# Interface variants of a minibinder against ATP synthase subunit epsilon

The starting design is an 87-residue minibinder with four helices and a short strand near its C-terminus, and it has no well-defined position on its target. That target is the epsilon subunit of the F1 ATP synthase from Candidatus Karelsulcia muelleri.

Target sequence: MKILILKKETTLFDIEGYAVFLPYEEGKFEILNNHCSMISMISYGILKIYSSFFIDKKLYHNNDVNISYIDNTTIIKIKINYGYLNINNNRLTILI

Starting design: NESAELFMKLFKEHYDTFKEQLEDLSEDDKKEAEKLLKQMKKAAEKGDEKEFEEVLREYIRKLHPKVFVSGFKKAGDKNYRVHKDNN

Backbone model:
Amino acid sequence: MKILILKKETTLFDIEGYAVFLPYEEGKFEILNNHCSMISMISYGILKIYSSFFIDKKLYHNNDVNISYIDNTTIIKIKINYGYLNINNNRLTILI
Amino acid sequence: NESAELFMKLFKEHYDTFKEQLEDLSEDDKKEAEKLLKQMKKAAEKGDEKEFEEVLREYIRKLHPKVFVSGFKKAGDKNYRVHKDNN
Repeated sequence: MKILILKKETTLFDIEGYAVFLPYEEGKFEILNNHCSMISMISYGILKIYSSFFIDKKLYHNNDVNISYIDNTTIIKIKINYGYLNINNNRLTILI
Repeated sequence: NESAELFMKLFKEHYDTFKEQLEDLSEDDKKEAEKLLKQMKKAAEKGDEKEFEEVLREYIRKLHPKVFVSGFKKAGDKNYRVHKDNN
């Protein structure tokens, strides 16, 4: 799925991923490929993204962003206070 | 808030798509969801961030369990999962 993450109208990430974990009430909500259309709000916490593509952490200088690698998977963790989420046609847009 | 303005713009652009996904709901739930989506659209057209968020919270509270899996429901949907902490 295409994942677009914006902070104050600036593109933080525009990537392809296969799973997204977001804070949801007392747990986590996992979004997989081909999720139905959805509109929601994101609580305070850690947003986690799994991608099979290499995303160079040297290109991201942000204390709220951590990029790590396990096998052939890039794992992106983003600290968020509050945000909005839109899923449409396998495109996930997150506004923080 | 800049994020809320962009989100309301995105919502307006995809409004018809959100309406289309309601076709699988019961007639009563579809009517409630359409009412709330229409209220959000009107708030977005006015740029009323506070009203938009209030209606969005109500939409999530009332319709989210009926459109998506929530809580401790079984993993039956191929497209998403809800993971609760041990409570």

All structures and binding effects here are computed, not measured, and may be mistaken. Each step mutates the parent, the best binder so far, and is compared with it.

## Helices 1 and 4 and the strand

Step 1 makes Phe68→Met in helix 4, where the uncertain placement leaves the original contacts unknown. Predicted stability is about the same. The binder still has no settled position, and the parent stays.

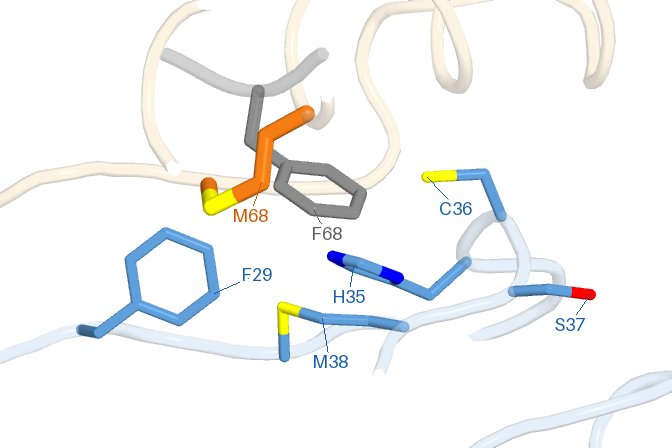
Phe68→Met, with the old side chain in gray, the new one in orange, and target Phe29, His35, Cys36 and Met38 in blue. Only one of the repeated predictions is pictured each time, with dashes for its possible hydrogen bonds; some don't hold up in repeat predictions, and the text doesn't count them.

Step 2 makes Phe11→Asp/Arg81→Pro, in helix 1 and the strand, again without known partners. The pair is predicted to destabilize the complex and is dropped. No reliable contacts explain this, although aspartate generally suits helices poorly and proline removes a backbone hydrogen-bond donor.

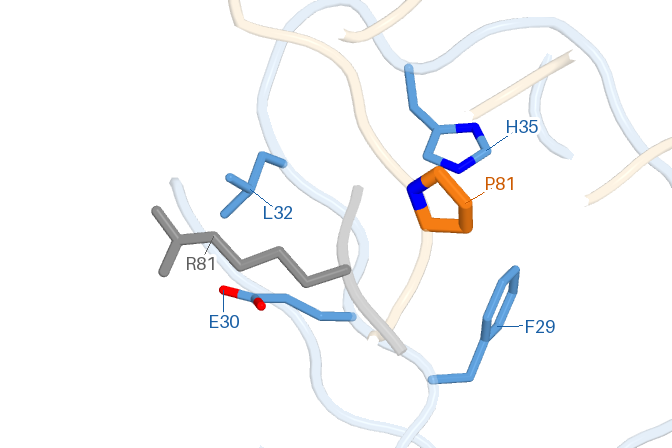
Arg81→Pro beside target Phe29, Glu30, Leu32 and His35.

Step 3 makes Phe18→Met in helix 1, whose contacts are likewise undefined. Modelled stability hardly moves. The methionine lies against target Met41, but this brings no clear advantage, and the starting design remains the parent.

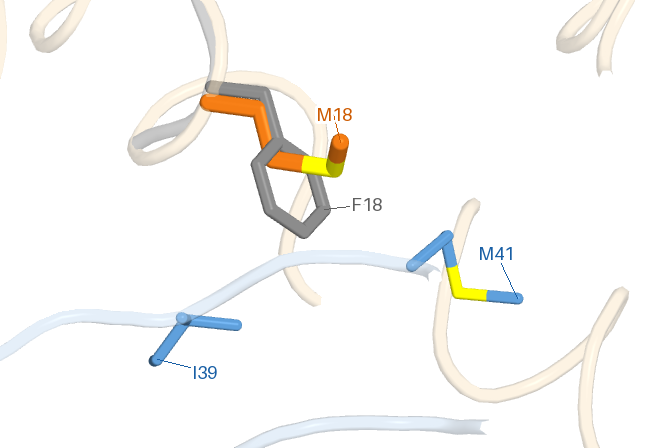
Phe18→Met near target Ile39 and Met41, with the old binder superimposed on the new pose.

Step 4 makes Phe7→Ile, earlier in the same helix and also without assigned contacts. It is predicted to stabilize the complex greatly and is carried forward. The isoleucine nestles among target Ile39, Tyr84 and Leu95, suggesting that a compact, branched side chain fits this hydrophobic patch better than a ring.

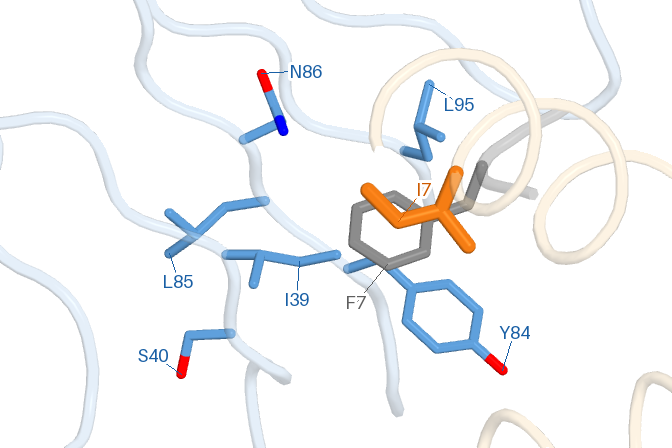
Phe7→Ile among target residues including Ile39, Tyr84 and Leu95.

Step 5 repeats Phe68→Met in the new parent, where the ring touches target Phe29, His35, Cys36 and Met38. The predicted effect is neutral, and phenylalanine stays. Methionine keeps all these partners except His35, so it appears to be an adequate nonpolar substitute.

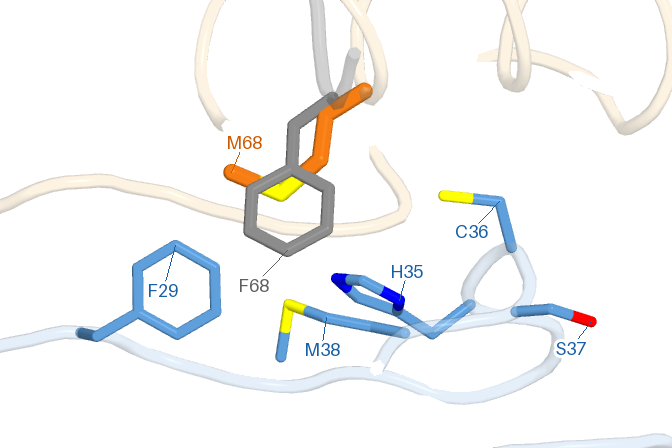
Phe68→Met against target Phe29, His35, Cys36 and Met38.

Step 6 makes His14→Ser/Phe72→Tyr, replacing residues that touch target Asn88 and His35, respectively. The pair leaves predicted stability essentially unchanged and is not kept. The serine hydrogen-bonds to target Asn86 and Asn88, while the tyrosine finds no lasting partner. Losses elsewhere, including a hydrogen bond from binder Asn79 to the backbone of target Asn34, may offset the new bonds.

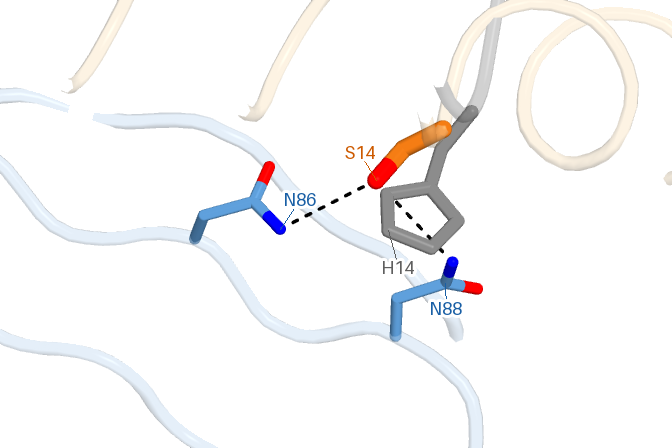
His14→Ser beside target Asn86 and Asn88.

## The loop before helix 4, the N-terminus and helix 3

Step 7 makes His64→Phe at a loop position that only grazes target Tyr24, Met38, Ile39 and Ser40. A large stabilization is predicted, and this variant becomes the parent. The phenylalanine rests against target Tyr24, and the binder shifts: its Ser3 hydrogen-bonds to the backbone of target Lys8, and its Ile7 reaches target Tyr82 and Gly83. Binder Glu2 also moves away from the similarly charged target Glu9. The gain probably reflects both the more hydrophobic ring and this reseating.

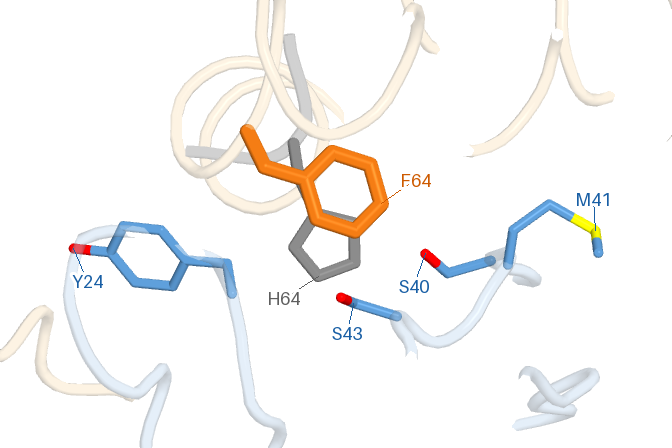
His64→Phe near target Tyr24, Ser40, Met41 and Ser43, with the old binder superimposed on the new pose.

Step 8 makes Glu2→Asp/Glu53→Val. The first glutamate, in the N-terminal loop, touches target Lys8, and the second, in helix 3, touches target Tyr82. Together the mutations are predicted to stabilize the complex, and both are retained. The aspartate keeps its predecessor's contact and adds a salt bridge to target Lys7, while the valine stays against the tyrosine. Either the charge pairing or the more nonpolar surface could be responsible, since neither mutation is tested alone.

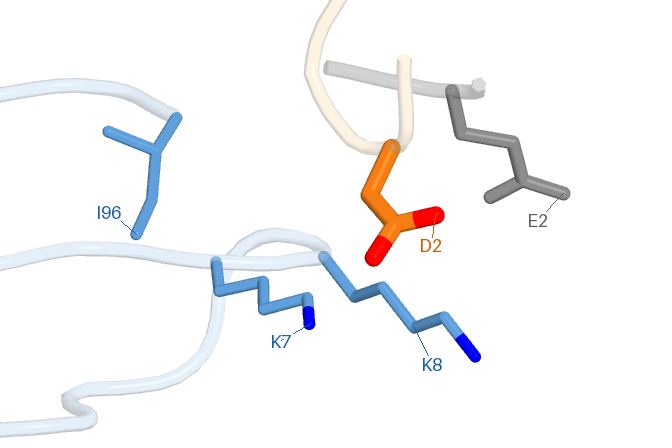
Glu2→Asp with target Lys7, Lys8 and Ile96.

## The helical faces and the strand pairing

Step 9 makes Phe72→His in helix 4, where the ring now sits among target Phe29, Ile31, Cys36, Met38 and Ile87. The complex is predicted to be less stable, so the parent stands. Histidine hydrogen-bonds to target His35 but keeps only Met38 from the original cluster. This largely nonpolar site probably favors a hydrophobic ring. The tolerance of tyrosine in step 6 belongs to an earlier pose, in which the position lies outside the cluster.

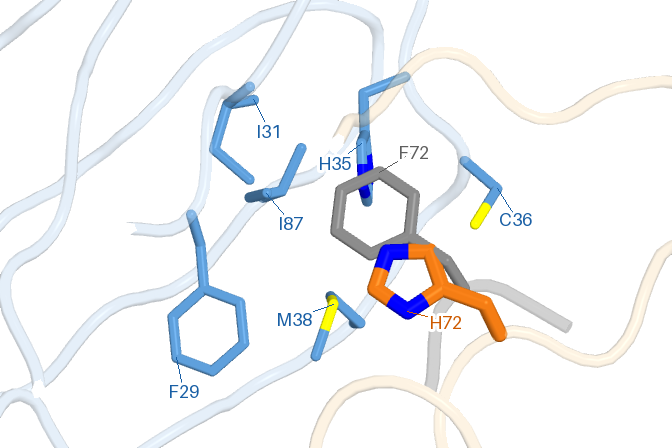
Phe72→His among target Phe29, Ile31, His35, Cys36, Met38 and Ile87.

Step 10 makes Arg81→Glu in the strand. The arginine lies along target Glu30 and Leu32, forming both a backbone hydrogen bond and a salt bridge with the former. This mutation is predicted to destabilize the complex strongly and is discarded. The backbone bond survives, but two negative charges now sit close together. Their repulsion, in place of the salt bridge, plausibly drives the accompanying shift in pose and loss of N-terminal contacts.

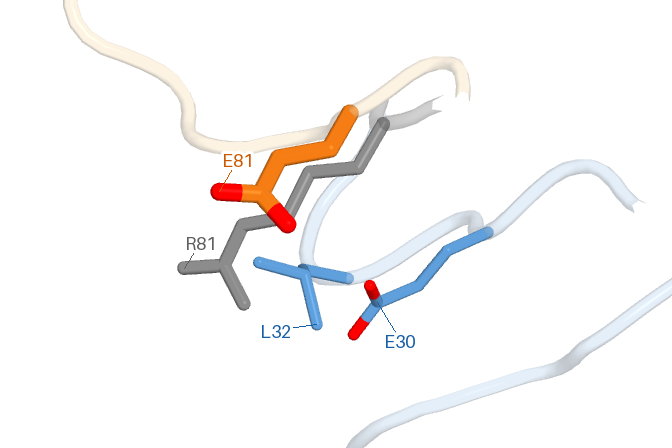
Arg81→Glu opposite target Glu30 and Leu32.

Step 11 makes Leu10→Glu/Phe18→Ser in helix 1. The leucine touches target Tyr84, and the phenylalanine covers target Ile39, Ser40, Met41 and Tyr84. Predicted stability falls sharply, and neither mutation is kept. The glutamate lies against target Tyr84 and Leu95, but the serine scarcely reaches Ile39. Loss of hydrophobic cover is the likely cause, although each mutation's share is unknown.

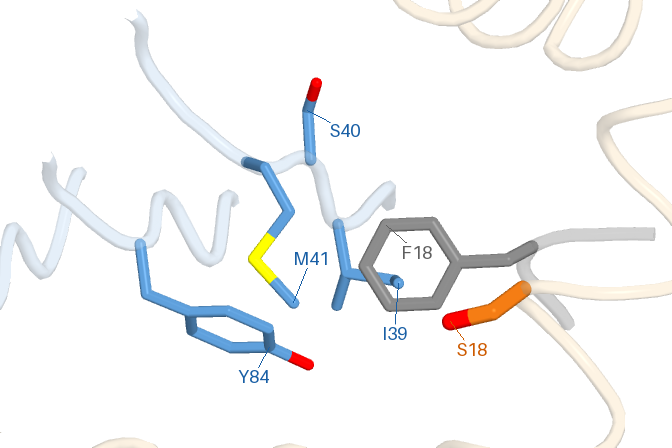
Phe18→Ser over target Ile39, Ser40, Met41 and Tyr84.

Step 12 makes Gln21→Trp in helix 1, where the glutamine touches target Met38 and hydrogen-bonds to the backbone of target Ile39. Destabilization is predicted, and glutamine stays. Tryptophan preserves both interactions and also leans on that isoleucine, while binder Asn79 loses packing against target Asn34. These contacts do not clearly explain the result.

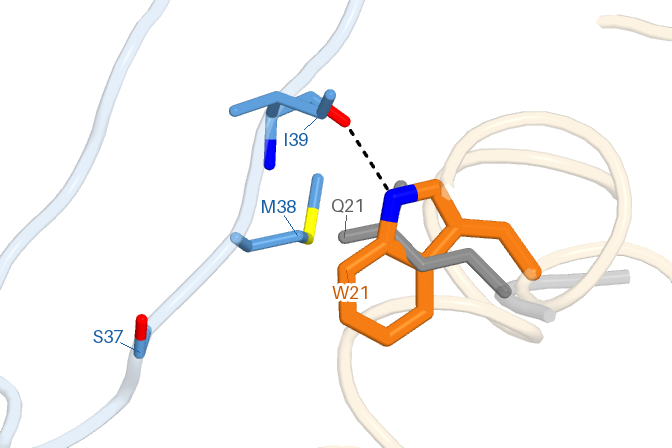
Gln21→Trp beside target Ser37, Met38 and Ile39.

Step 13 makes Asp85→Tyr in the C-terminal loop, which pairs backbone to backbone with target Glu26. The variant is predicted to form a much less stable complex and is set aside. The binder adopts a different pose, with the tyrosine against target Leu32, Asn34 and His35 and hydrogen-bonded to the leucine's backbone. The bulky ring may be incompatible with the original pairing.

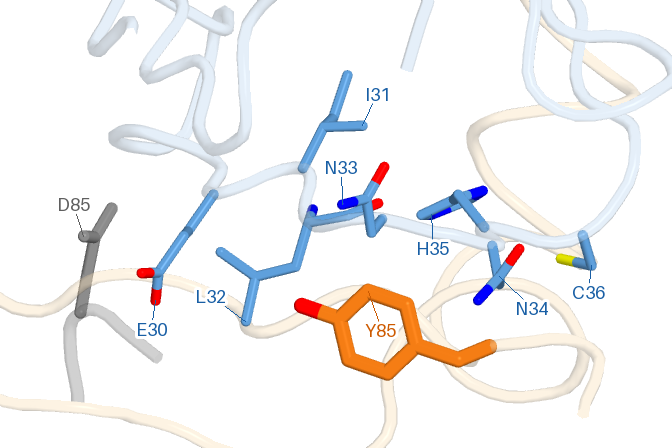
Asp85→Tyr near target Glu30 through Cys36, with the old binder superimposed on the new pose.

Step 14 makes His83→Tyr in the strand. The histidine touches target Phe21 and Lys28, hydrogen-bonds to target Glu30, and uses its backbone to bond with target Tyr24 and Lys28. A large destabilization is predicted, leaving the parent in place. Tyrosine keeps most of these interactions but loses the bond to target Tyr24. The pose also shifts, separating binder Asp2 from target Lys7 and bringing it near target Glu9. The larger ring may therefore act by displacing the binder as a whole.

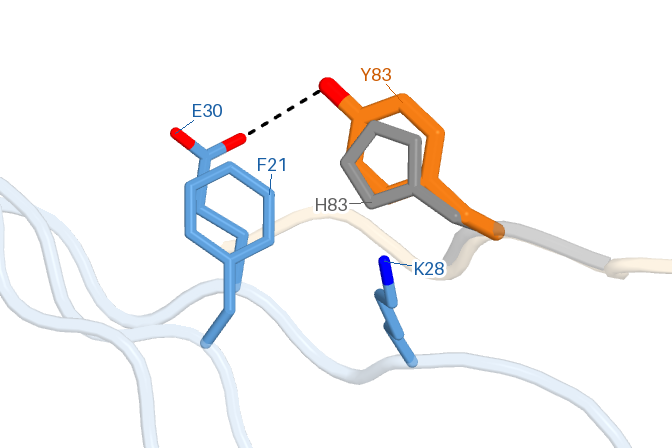
His83→Tyr with target Phe21, Lys28 and Glu30.

## Central and flanking positions on helices 1 and 4

Step 15 returns to Phe68→Met, with the ring now against target Leu22, Phe29 and Ser40. The complex is predicted to be about as stable as before, and the parent is retained. Methionine trades target Leu22 for Met38, again suggesting that either hydrophobic side chain can serve.

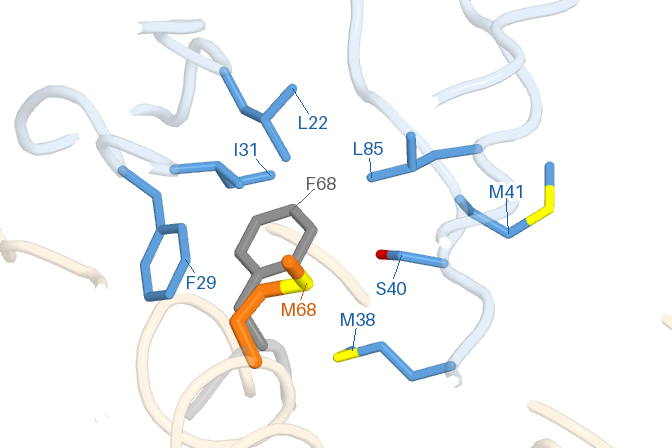
Phe68→Met among target residues including Leu22, Phe29, Met38 and Ser40.

Step 16 makes Ala4→Ile in helix 1, where the alanine just brushes target Tyr82. It is predicted to destabilize the complex and is not adopted. Isoleucine makes no persistent target contact, while binder Asp2 loses its salt bridge and binder Glu49 its hydrogen bond to target Tyr82. The added bulk may disturb these interactions without supplying a replacement.

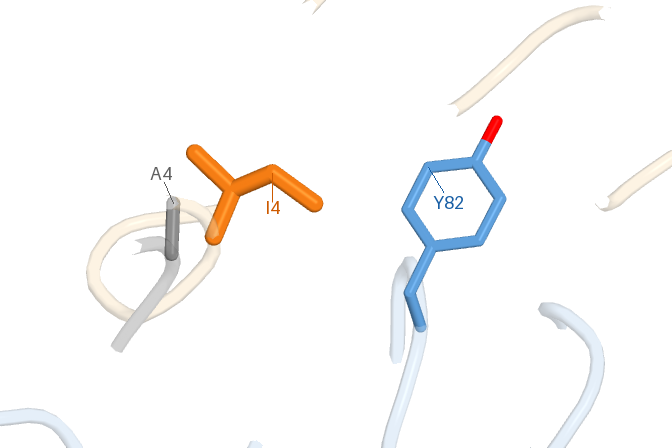
Ala4→Ile near target Tyr82.

Step 17 makes Val69→Phe at a helix 4 position in marginal contact with target Phe29. Modelled stability declines, so valine stays. The ring engages the target no more closely, and binder His83 loses its backbone hydrogen bond to target Tyr24, which hints at an indirect cost to the strand.

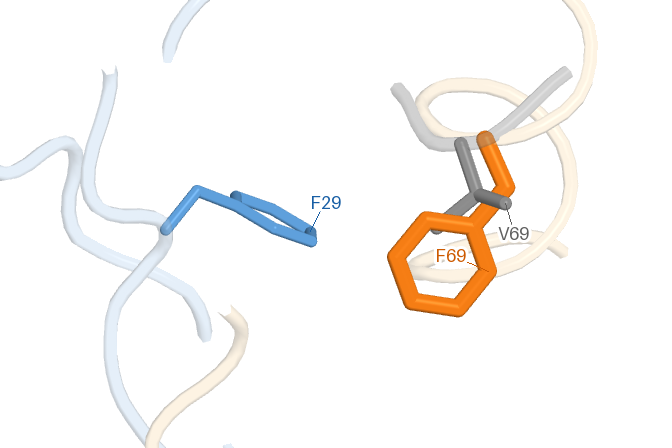
Val69→Phe near target Phe29.

Step 18 makes His14→Asn/Phe68→Met. In this parent the histidine touches target Ile39, and the phenylalanine touches target Leu22, Phe29 and Ser40. The pair is predicted to destabilize the complex severely and is dropped. The asparagine hydrogen-bonds to target Asn86 and Asn88, the methionine keeps only target Phe29, and the binder shifts and loses N-terminal contacts. Because Phe68→Met alone is neutral, the cause is probably the asparagine or the combination. Serine forms similar bonds in step 6 without a net penalty, but that parent already places position 14 beside target Asn88. Here, making those bonds may pull the binder out of a better pose.

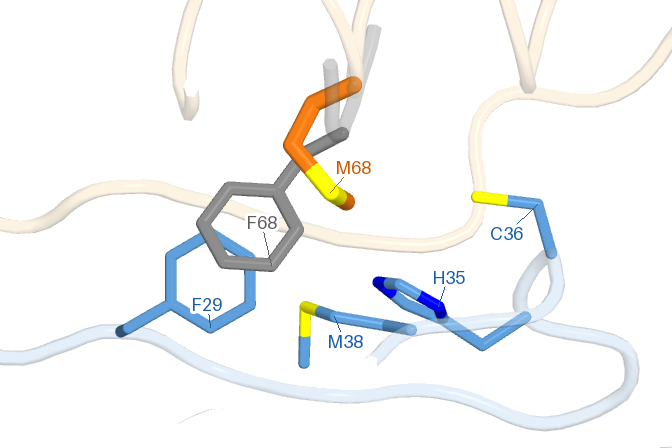
Phe68→Met near target Phe29, His35, Cys36 and Met38, with the old binder superimposed on the new pose.

## The whole interface

The best design is the step 8 variant, carrying Glu2→Asp/Phe7→Ile/Glu53→Val/His64→Phe. Its modelled interface is well defined, and its complex is predicted to be far more stable than that of the starting design.

Final design: NDSAELIMKLFKEHYDTFKEQLEDLSEDDKKEAEKLLKQMKKAAEKGDEKEFVEVLREYIRKLFPKVFVSGFKKAGDKNYRVHKDNN

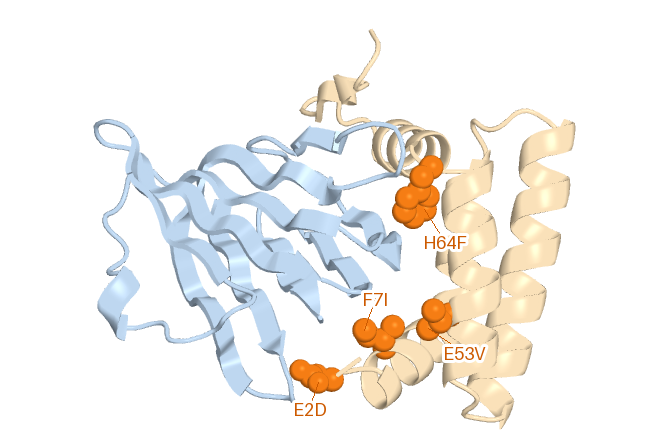
The final complex, with the target in pale blue, the binder in pale orange, and side chains that differ from the start as orange spheres.

The predictions favor a binder that combines hydrophobic helical surfaces with a paired strand. The clearest preferences are for a branched aliphatic residue at binder position 7, against target Tyr84 and Leu95, and a nonpolar ring at 64, against target Tyr24, Met41 and Ser43. Binder Phe72 fills the cluster around target Phe29 and Ile31, while binder Leu10 and Phe18, tested as a pair, cover the surface around target Tyr84. Position 68 accepts phenylalanine or, as a lone mutation, methionine.

Along the strand, the predictions favor a positive side chain at 81 opposite target Glu30, histidine at 83, and aspartate just beyond at 85. Binder Asp2 near target Lys7 and binder Val53 against target Tyr82 are favored jointly. The predictions argue against a negative charge facing target Glu30, polar replacements in the hydrophobic clusters, and extra bulk at binder positions 4, 21, 69, 83 and 85. New hydrogen bonds offer no expected benefit when they come at the expense of established packing.